Side-chain substitutions in a minibinder directed at glyoxalase

The binder covered a glyoxalase surface made up of several β-strands, an adjacent short helix and loops bearing acidic residues. It was a 65-residue minibinder with three helices. All structures and binding effects described here were predicted by computation, and none was measured.

Target sequence: MNVVSLRVITHDVAGLVAFYERVTGVPAAWSTPDFAELVTPSCTLAVASSRTVALFGEDSARPAANRTVIIEFRVADVDAEYRRLASLGCAFVQQPTTMPWGNRSLLFRDPDGNLINFFTPVTPEAVRRQDRRQDHRAGVPADVQGAAGRA

Starting binder sequence: RRLTSEEHREAARELVDPFIEGQERLRNGTATAEERRRQAALYSSPSGQAFAAALLAEYERQQRR

This is the structural model for those sequences.
Amino acid sequence: MNVVSLRVITHDVAGLVAFYERVTGVPAAWSTPDFAELVTPSCTLAVASSRTVALFGEDSARPAANRTVIIEFRVADVDAEYRRLASLGCAFVQQPTTMPWGNRSLLFRDPDGNLINFFTPVTPEAVRRQDRRQDHRAGVPADVQGAAGRA
Amino acid sequence: RRLTSEEHREAARELVDPFIEGQERLRNGTATAEERRRQAALYSSPSGQAFAAALLAEYERQQRR
């Protein structure tokens, strides 16, 4: 089995999509006014309106209520991303910091308060770990290896 | 704000009706190029396929009422 997408429920699809396009540089694919996707090689970030909750059951999800799931992006150079995002006025939680597990991580919030982690693996162990995840998706079944790493 | 059961039902109709109308235009050859691109985008990913399936399931549920 694979984790193939995350779906964020929001009151303002256009505003949240514009934010993610600005911070990631990934253009959104709009399917309806209530549903758009940022498609990346490993996973899709879907952005859906609060109206779409009606399709899952009453009150099954609420916009702007996530304080536990961290949305994580591997980036080539997190320090360069920090400088660029600072010029855009992003709400930083933590400047780029090298973590004990070898990722250099930048933490900031989207307009709905979702925590975002842009990270660059910077130690040999972290690079090998992250490269195994990408190789695994490219040609090897994802049954065990995809669950073992850190971001 | 929490939605009532009626507000949920209205939101579901507002999502389903344009989807079904668009499917009809695709089937009968009257869809615009933009509608065709949006349809292609919707089915190009697992998340989009799941959303389309949810719209269709809700339509079928509405027909049984």
């Amino acid at each position: 089995m694979n984790v193939v997408s995350l779906r964020v429920i929001t009151h303002d699809v256009a505003g949240l999509v514009a934010f993610y396009e600005r911070v990631t540089g990934v253009p959104a694919a709009w399917s309806t006014p209530d549903f758009a996707e940022l498609v990346t090689p490993s996973c899709t970030l879907a952005v859906a309106s609060s109206r779409t909750v009606a399709l899952f059951g009453e009150d099954s999800a609420r916009p702007a209520a996530n304080r536990t799931v961290i949305i994580e992006f591997r980036v080539a150079d997190v320090d360069a991303e920090y400088r660029r995002l600072a010029s855009l006025g992003c709400a930083f939680v933590q400047q780029p910091t090298t973590m004990p597990w070898g990722n250099r991580s930048l933490l900031f919030r989207d307009p709905d308060g979702n925590l975002i982690n842009f990270f660059t693996p910077v130690t040999p162990e972290a690079v090998r770990r992250q490269d195994r995840r990408q190789d695994h998706r490219a040609g090897v079944p994802a049954d065990v290896q995809g669950a073992a790493g850190r971001a | 704000r929490r939605l009532t059961s009626e507000e949920h039902r209205e939101a579901a109709r507002e999502l389903v009706d344009p989807f079904i109308e668009g499917q009809e235009r695709l089937r009968n050859g009257t869809a615009t190029a933009e509608e065709r691109r949006r349809q292609a985008a919707l089915y190009s990913s697992p998340s989009g396929q799941a959303f389309a399936a949810a719209l269709l399931a809700e339509y079928e549920r509405q027909q049984r009422r």

Each mutant was made from, and compared with, the template, meaning the best design up to that point. Substitutions always refer to the binder, and glyoxalase residues are marked as the target's.

1. S45V+S47D replaced two serines at the approach to helix 3. Ser45 had hydrogen-bonded to target Glu37, and Ser47 had made a backbone hydrogen bond with target Arg7. Predicted affinity fell, and the mutant could not be placed reliably on the target. Valine lacks a hydroxyl and aspartate might repel target Glu37, so either could have been responsible.

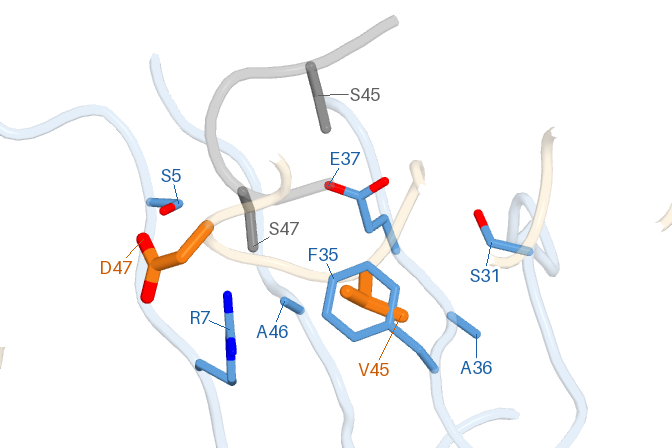
S45V+S47D overlaid on the template's pose near target Arg7 and Glu37, with old side chains gray, new ones orange and target residues blue. Throughout, dashed lines are the polar contacts of just the one model drawn; only those that persist from model to model count as bonds in the text.

2. A54Q lengthened a helix 3 residue that rested against target Leu55. The substitution was expected to enhance affinity and was carried forward. Gln54 touched target Leu55 and Phe56 and hydrogen-bonded to target Arg7, while binder Ser47 switched from that arginine to target Glu37. Glutamine probably suited the site by offering methylene groups to the nonpolar patch and an amide to the arginine.

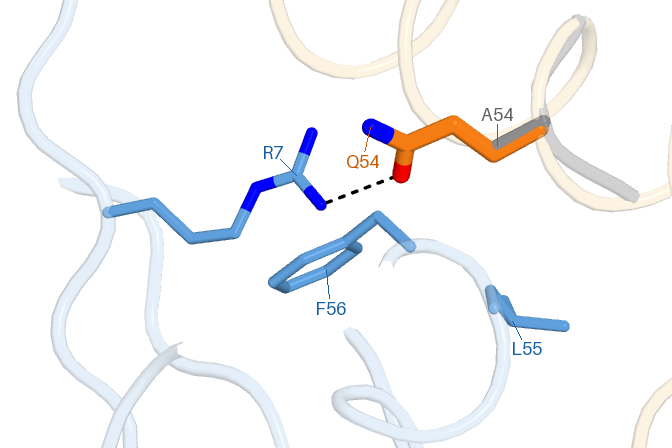
A54Q with target Arg7, Leu55 and Phe56.

3. A41N+L42M altered helix 2, where Ala41 grazed target Ala29, Ser31 and Glu37, and Leu42 lay against target Ser31 and Phe35. Predicted affinity was essentially unchanged, and the template was kept. Asn41 reached target Ala29 and the Trp30 backbone, while Met42 made a backbone hydrogen bond with target Ser31 but missed Phe35. Binder Pro46 and Gly48 also lost contacts, possibly cancelling the gains.

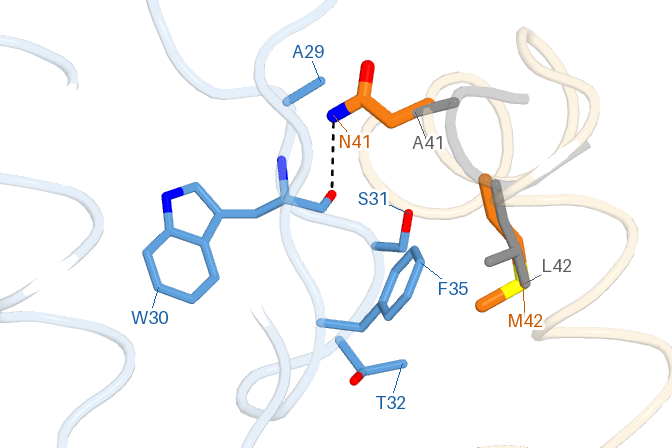
A41N+L42M beside target Ala29, Trp30, Ser31 and Phe35.

4. H8T+L42F+A52R+Q54A involved all three helices. His8 had contacted target Glu58, Leu42 target Ser31 and Phe35, and Gln54 target Arg7, Leu55 and Phe56; Ala52 had no regular partner. This mutant was expected to be a much weaker binder, and no dependable complex emerged. Undoing the favorable glutamine plausibly contributed, although the four effects could not be separated.

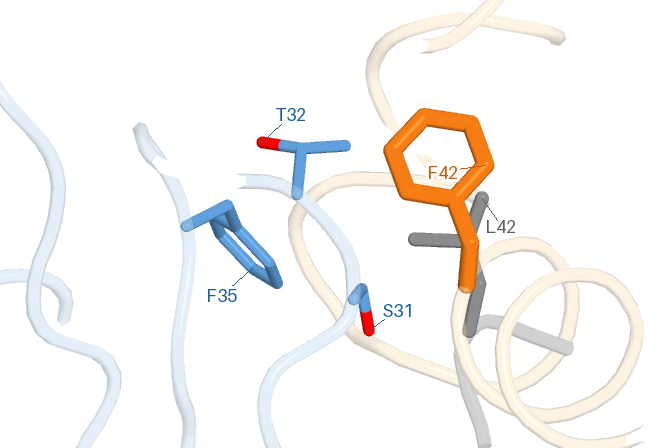
L42F overlaid on the template's pose near target Ser31, Thr32 and Phe35.

5. A11I+A41N enlarged two alanines that scarcely reached the target, Ala11 near its Arg51 and Ala54, and Ala41 near its Ala29, Ser31 and Glu37. Predicted affinity rose, and both substitutions entered the template. Ile11 packed against target Arg51 and Ala54, and Asn41 again met target Ala29 and hydrogen-bonded to the Trp30 backbone. Both seemed to fill gaps left by alanine, but neither was tested alone.

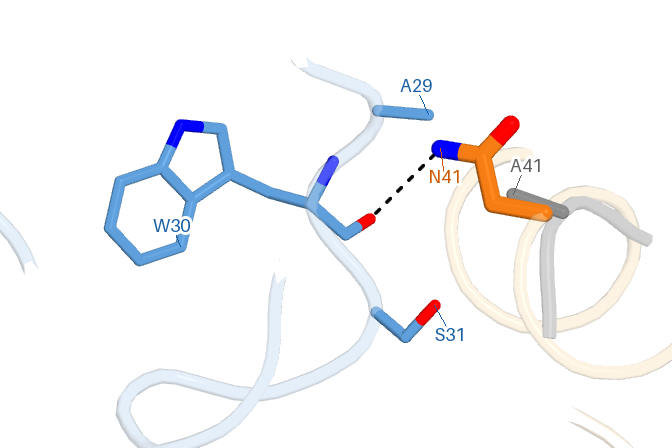
A41N with target Ala29, Trp30 and Ser31.

6. F51H+Q62L changed Phe51, which sat against target Phe35, Thr52 and Leu55, and Gln62, which had no lasting contact. The pair was expected to reduce affinity. His51 retained target Phe35 and Thr52 but lost Leu55, and binder Gly48 lost its backbone bond with target Glu37. Leu62 stayed clear of the target, suggesting that the smaller, more polar ring fitted this hydrophobic patch poorly.

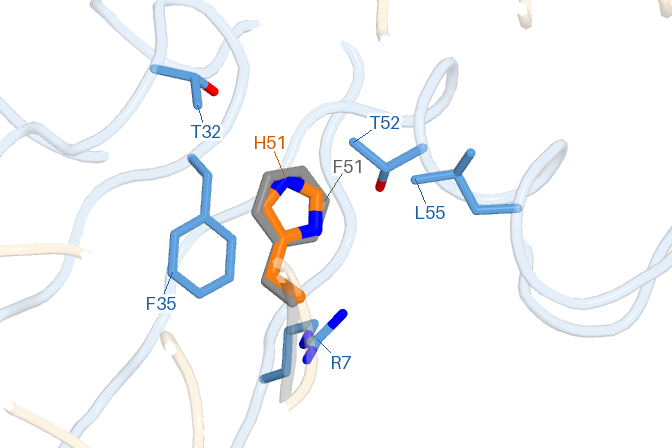
F51H among target Phe35, Thr52 and Leu55.

7. R2P+Q54M replaced Arg2, salt-bridged to target Glu58 and Asp59, and Gln54, the partner of target Arg7, Leu55 and Phe56. A weaker binder was predicted. Pro2 made no stable contact, and Met54 kept the nonpolar packing without the hydrogen bond. Binder Phe51 and Leu55 also parted from target Leu55. The loss of polar interactions at both sites was a likely cause.

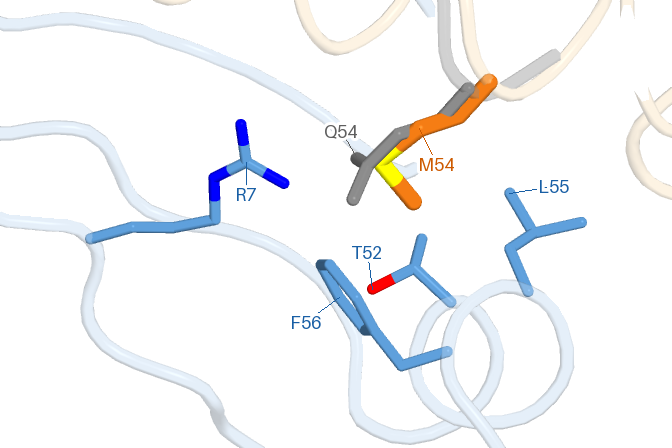
Q54M facing target Arg7, Leu55 and Phe56.

8. In H8W+R38A+N41M+A50Y, His8 had touched target Ala54 and Glu58, Arg38 target Ser31, and Asn41 target Ala29 and Trp30, while Ala50 skimmed target Arg7. No appreciable change in affinity was predicted, and the template stood. Trp8 added target Val53, Met41 lost the bond to target Trp30, and Ala38 and Tyr50 behaved like their predecessors. Broader packing may have offset the missing hydrogen bond.

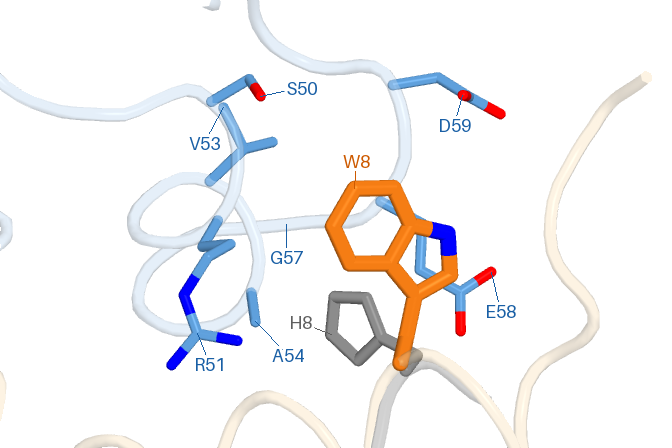
H8W near target Val53, Ala54 and Glu58.

9. H8R+R38Q exchanged His8, lying on target Ala54 and Glu58, and Arg38, lying on target Ser31. Predicted affinity stayed about level, so the mutant was not adopted. Arg8 touched target Ala54 and hydrogen-bonded to its backbone but left Glu58, apparently an even trade. Gln38 preserved the contact with target Ser31.

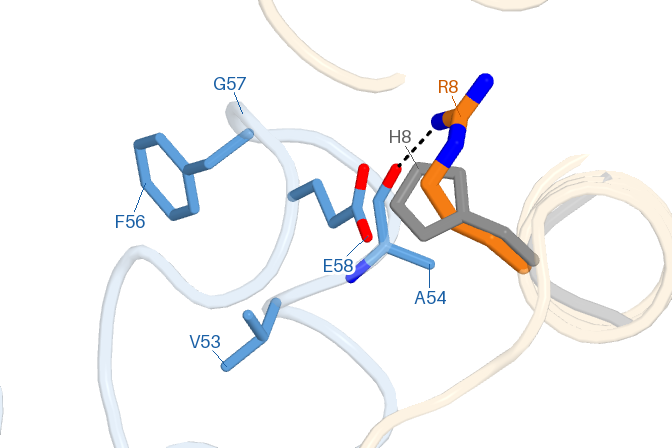
H8R beside target Ala54 and Glu58.

10. R2K+L15F changed Arg2, paired with target Glu58 and Asp59, and Leu15, nestled among target Asp34, Arg51, Thr52 and Leu55. Predicted affinity fell sharply. Lys2 touched target Glu58 without forming salt bridges, Phe15 lost target Asp34, and binder Gln54 slipped off target Leu55. Lysine may not reproduce the reach and geometry of arginine, and a rigid ring may have fitted the leucine site badly.

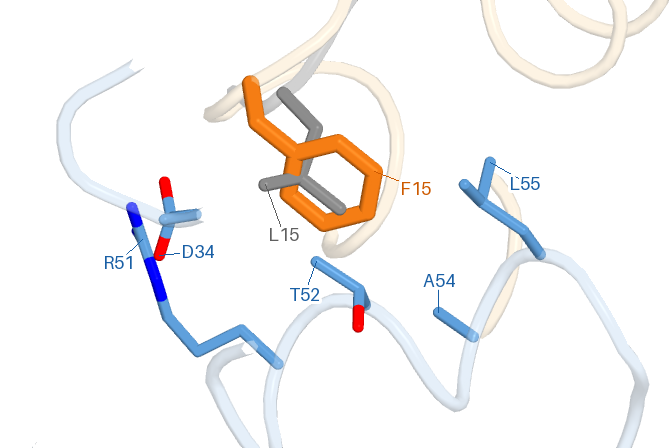
L15F among target Asp34, Arg51, Thr52 and Leu55.

11. T4K+H8M replaced Thr4, which brushed target Glu58, and His8, which contacted target Ala54 and Glu58. The mutant was expected to bind about as well as the template, which was retained. Met8 added target Val53, Lys4 found no partner, and binder Arg2 lost its bridge to target Asp59. Position 8 appeared to tolerate varied long side chains.

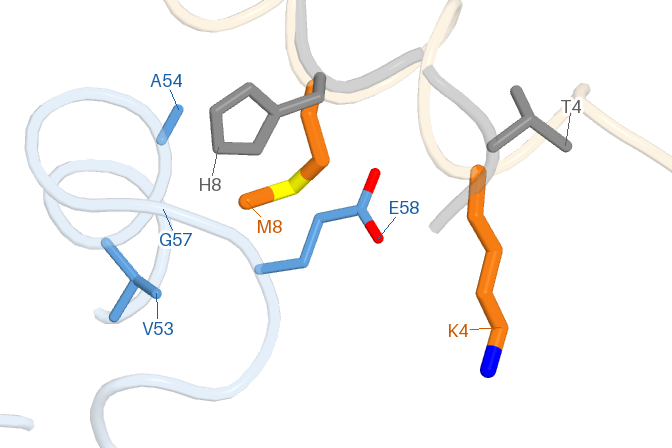
T4K+H8M near target Val53, Ala54 and Glu58.

12. In H8F+A12K+L15I+N41D, His8 had contacted target Ala54 and Glu58, and Ala12 had just reached target Ala54. Leu15 had adjoined target Asp34, Arg51, Thr52 and Leu55, and Asn41 target Ala29 and Trp30. Together the substitutions were expected to reduce affinity greatly, and the binding mode became uncertain. As in mutant 10, replacing Leu15 was a possible cause; aspartate also lacks asparagine's side-chain hydrogen-bond donor.

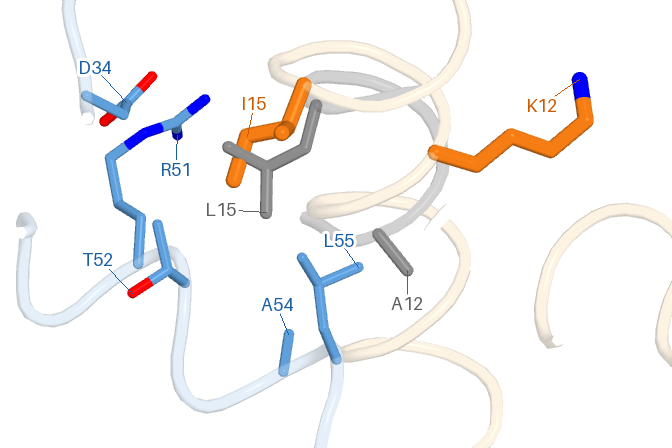
A12K+L15I overlaid on the template's pose near target Asp34, Arg51, Ala54 and Leu55.

13. R2H+I11Y+R38H+F51T replaced the partners of target Glu58 and Asp59 (binder Arg2), Arg51 and Ala54 (binder Ile11), Ser31 (binder Arg38), and Phe35, Thr52 and Leu55 (binder Phe51). A far weaker binder was predicted, with no trustworthy placement on the target. Removing the salt-bridging arginine and the large aromatic ring together may have been too costly.

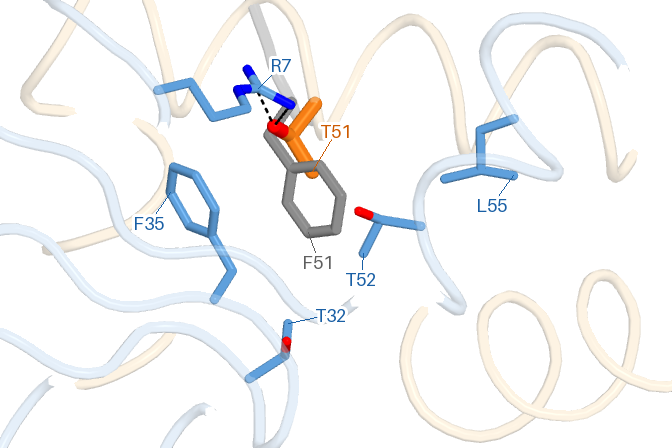
F51T overlaid on the template's pose near target Phe35, Thr52 and Leu55.

14. G48L added a side chain to a helix 3 glycine that made a backbone hydrogen bond with target Glu37. This single substitution caused a large fall in predicted affinity. Leu48 lay on target Ser31 and Phe35, and the hydrogen bond disappeared. Distant contacts shifted too: Ile11 moved from target Arg51 to Leu55, Arg2 lost target Asp59, and His8 lost target Glu58. The added bulk probably displaced the binder from a closely fitting position.

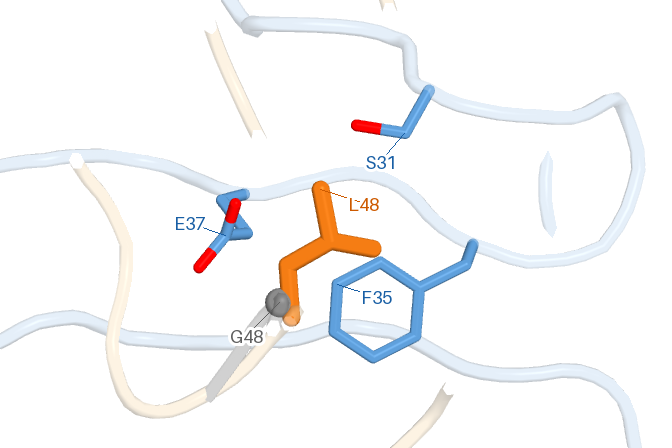
G48L with target Ser31, Phe35 and Glu37.

15. H8R+R38Q+L42M+A53G changed His8, on target Ala54 and Glu58, Arg38 and Leu42, both on target Ser31, and Ala53, which lacked a consistent contact. The combination was expected to enhance affinity and became the template. Arg8 touched target Ala54, Gln38 and Met42 kept target Ser31, and Gly53 remained unengaged. Asn41 gained packing against target Trp30, whereas Leu15 lost target Thr52. These contacts did not explain the gain, and H8R+R38Q alone had been neutral.

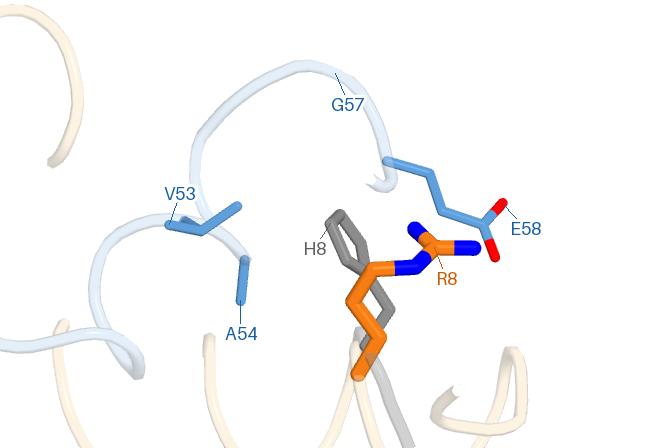
H8R near target Val53, Ala54 and Glu58.

16. Q49R+E58A altered helix 3, where Gln49 had no persistent partner and binder Glu58 leaned on target Leu55. Predicted affinity rose, and both were carried forward. Arg49 made no firm contact and Ala58 only grazed target Leu55. However, Arg8 left target Ala54 for a salt bridge with target Glu58, and Leu15 regained target Thr52, though Asn41 lost its extra packing. A more positive binder may have better complemented the target's acidic loops.

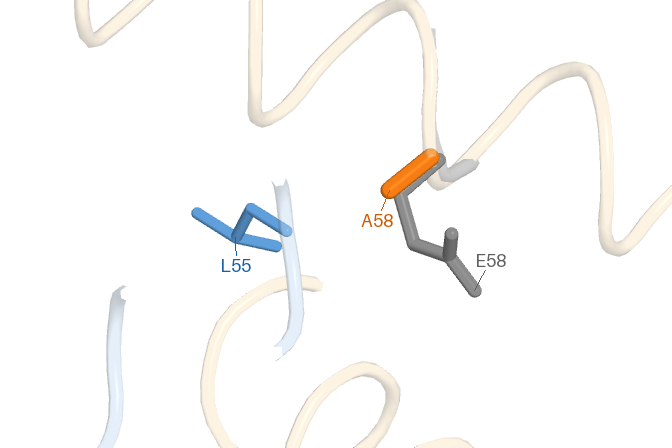
E58A beside target Leu55.

17. G22F+L55I replaced Gly22, which had no sustained contact, and binder Leu55, which packed against target Leu55. The mutant was expected to be a weaker binder and was not kept. Phe22 found no partner, and Ile55 hardly reached the target leucine, perhaps because β-branching places its bulk nearer the backbone.

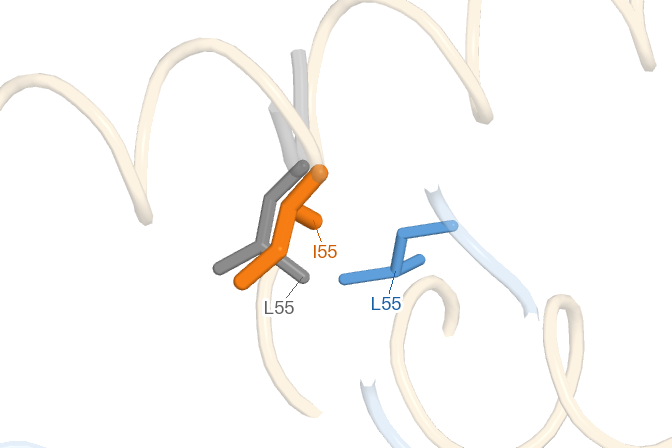
L55I opposite target Leu55.

Mutant 16 was the best design overall, with a confidently modelled interface and much higher predicted affinity than the starting binder. It carried H8R+A11I+R38Q+A41N+L42M+Q49R+A53G+A54Q+E58A.

Final binder sequence: RRLTSEERREIARELVDPFIEGQERLRNGTATAEERRQQANMYSSPSGRAFAGQLLAAYERQQRR

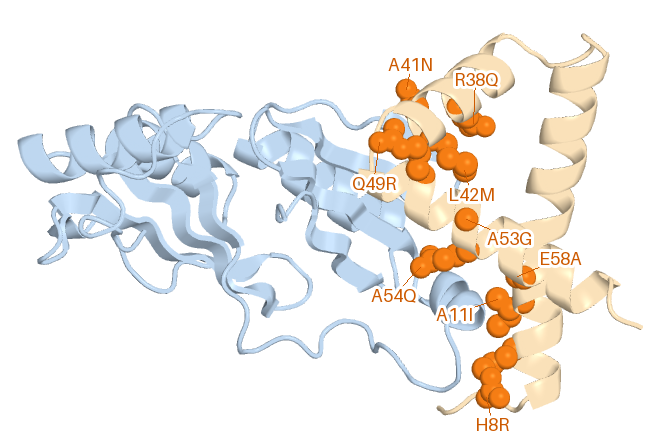
The final complex, with the target pale blue, the binder pale orange and side chains that differ from the start as orange spheres.

The predictions favored nonpolar cover of the target helix, around its Leu55, by binder Ile11, Leu15, Phe51 and Leu55. They also favored glutamine at binder position 54, which joined packing to a hydrogen bond with target Arg7 and was the only gain traced to one substitution. Along the strands, compact residues suited the surface: Asn41 for the backbone of target Trp30, Ser45 and Ser47 for target Glu37, and glycine at 48. Salt bridges completed the interface, linking binder Arg2 to target Glu58 and Asp59, binder Arg8 to target Glu58, and binder Glu14 to target Arg51. Binder positions 8 and 38 accepted several side chains.

The predictions most clearly disfavored bulk at binder position 48. On the evidence of combined substitutions, they also argued against replacing Arg2, Leu15, Phe51, Leu55 or the two serines of the binder, even where the replacement was chemically similar.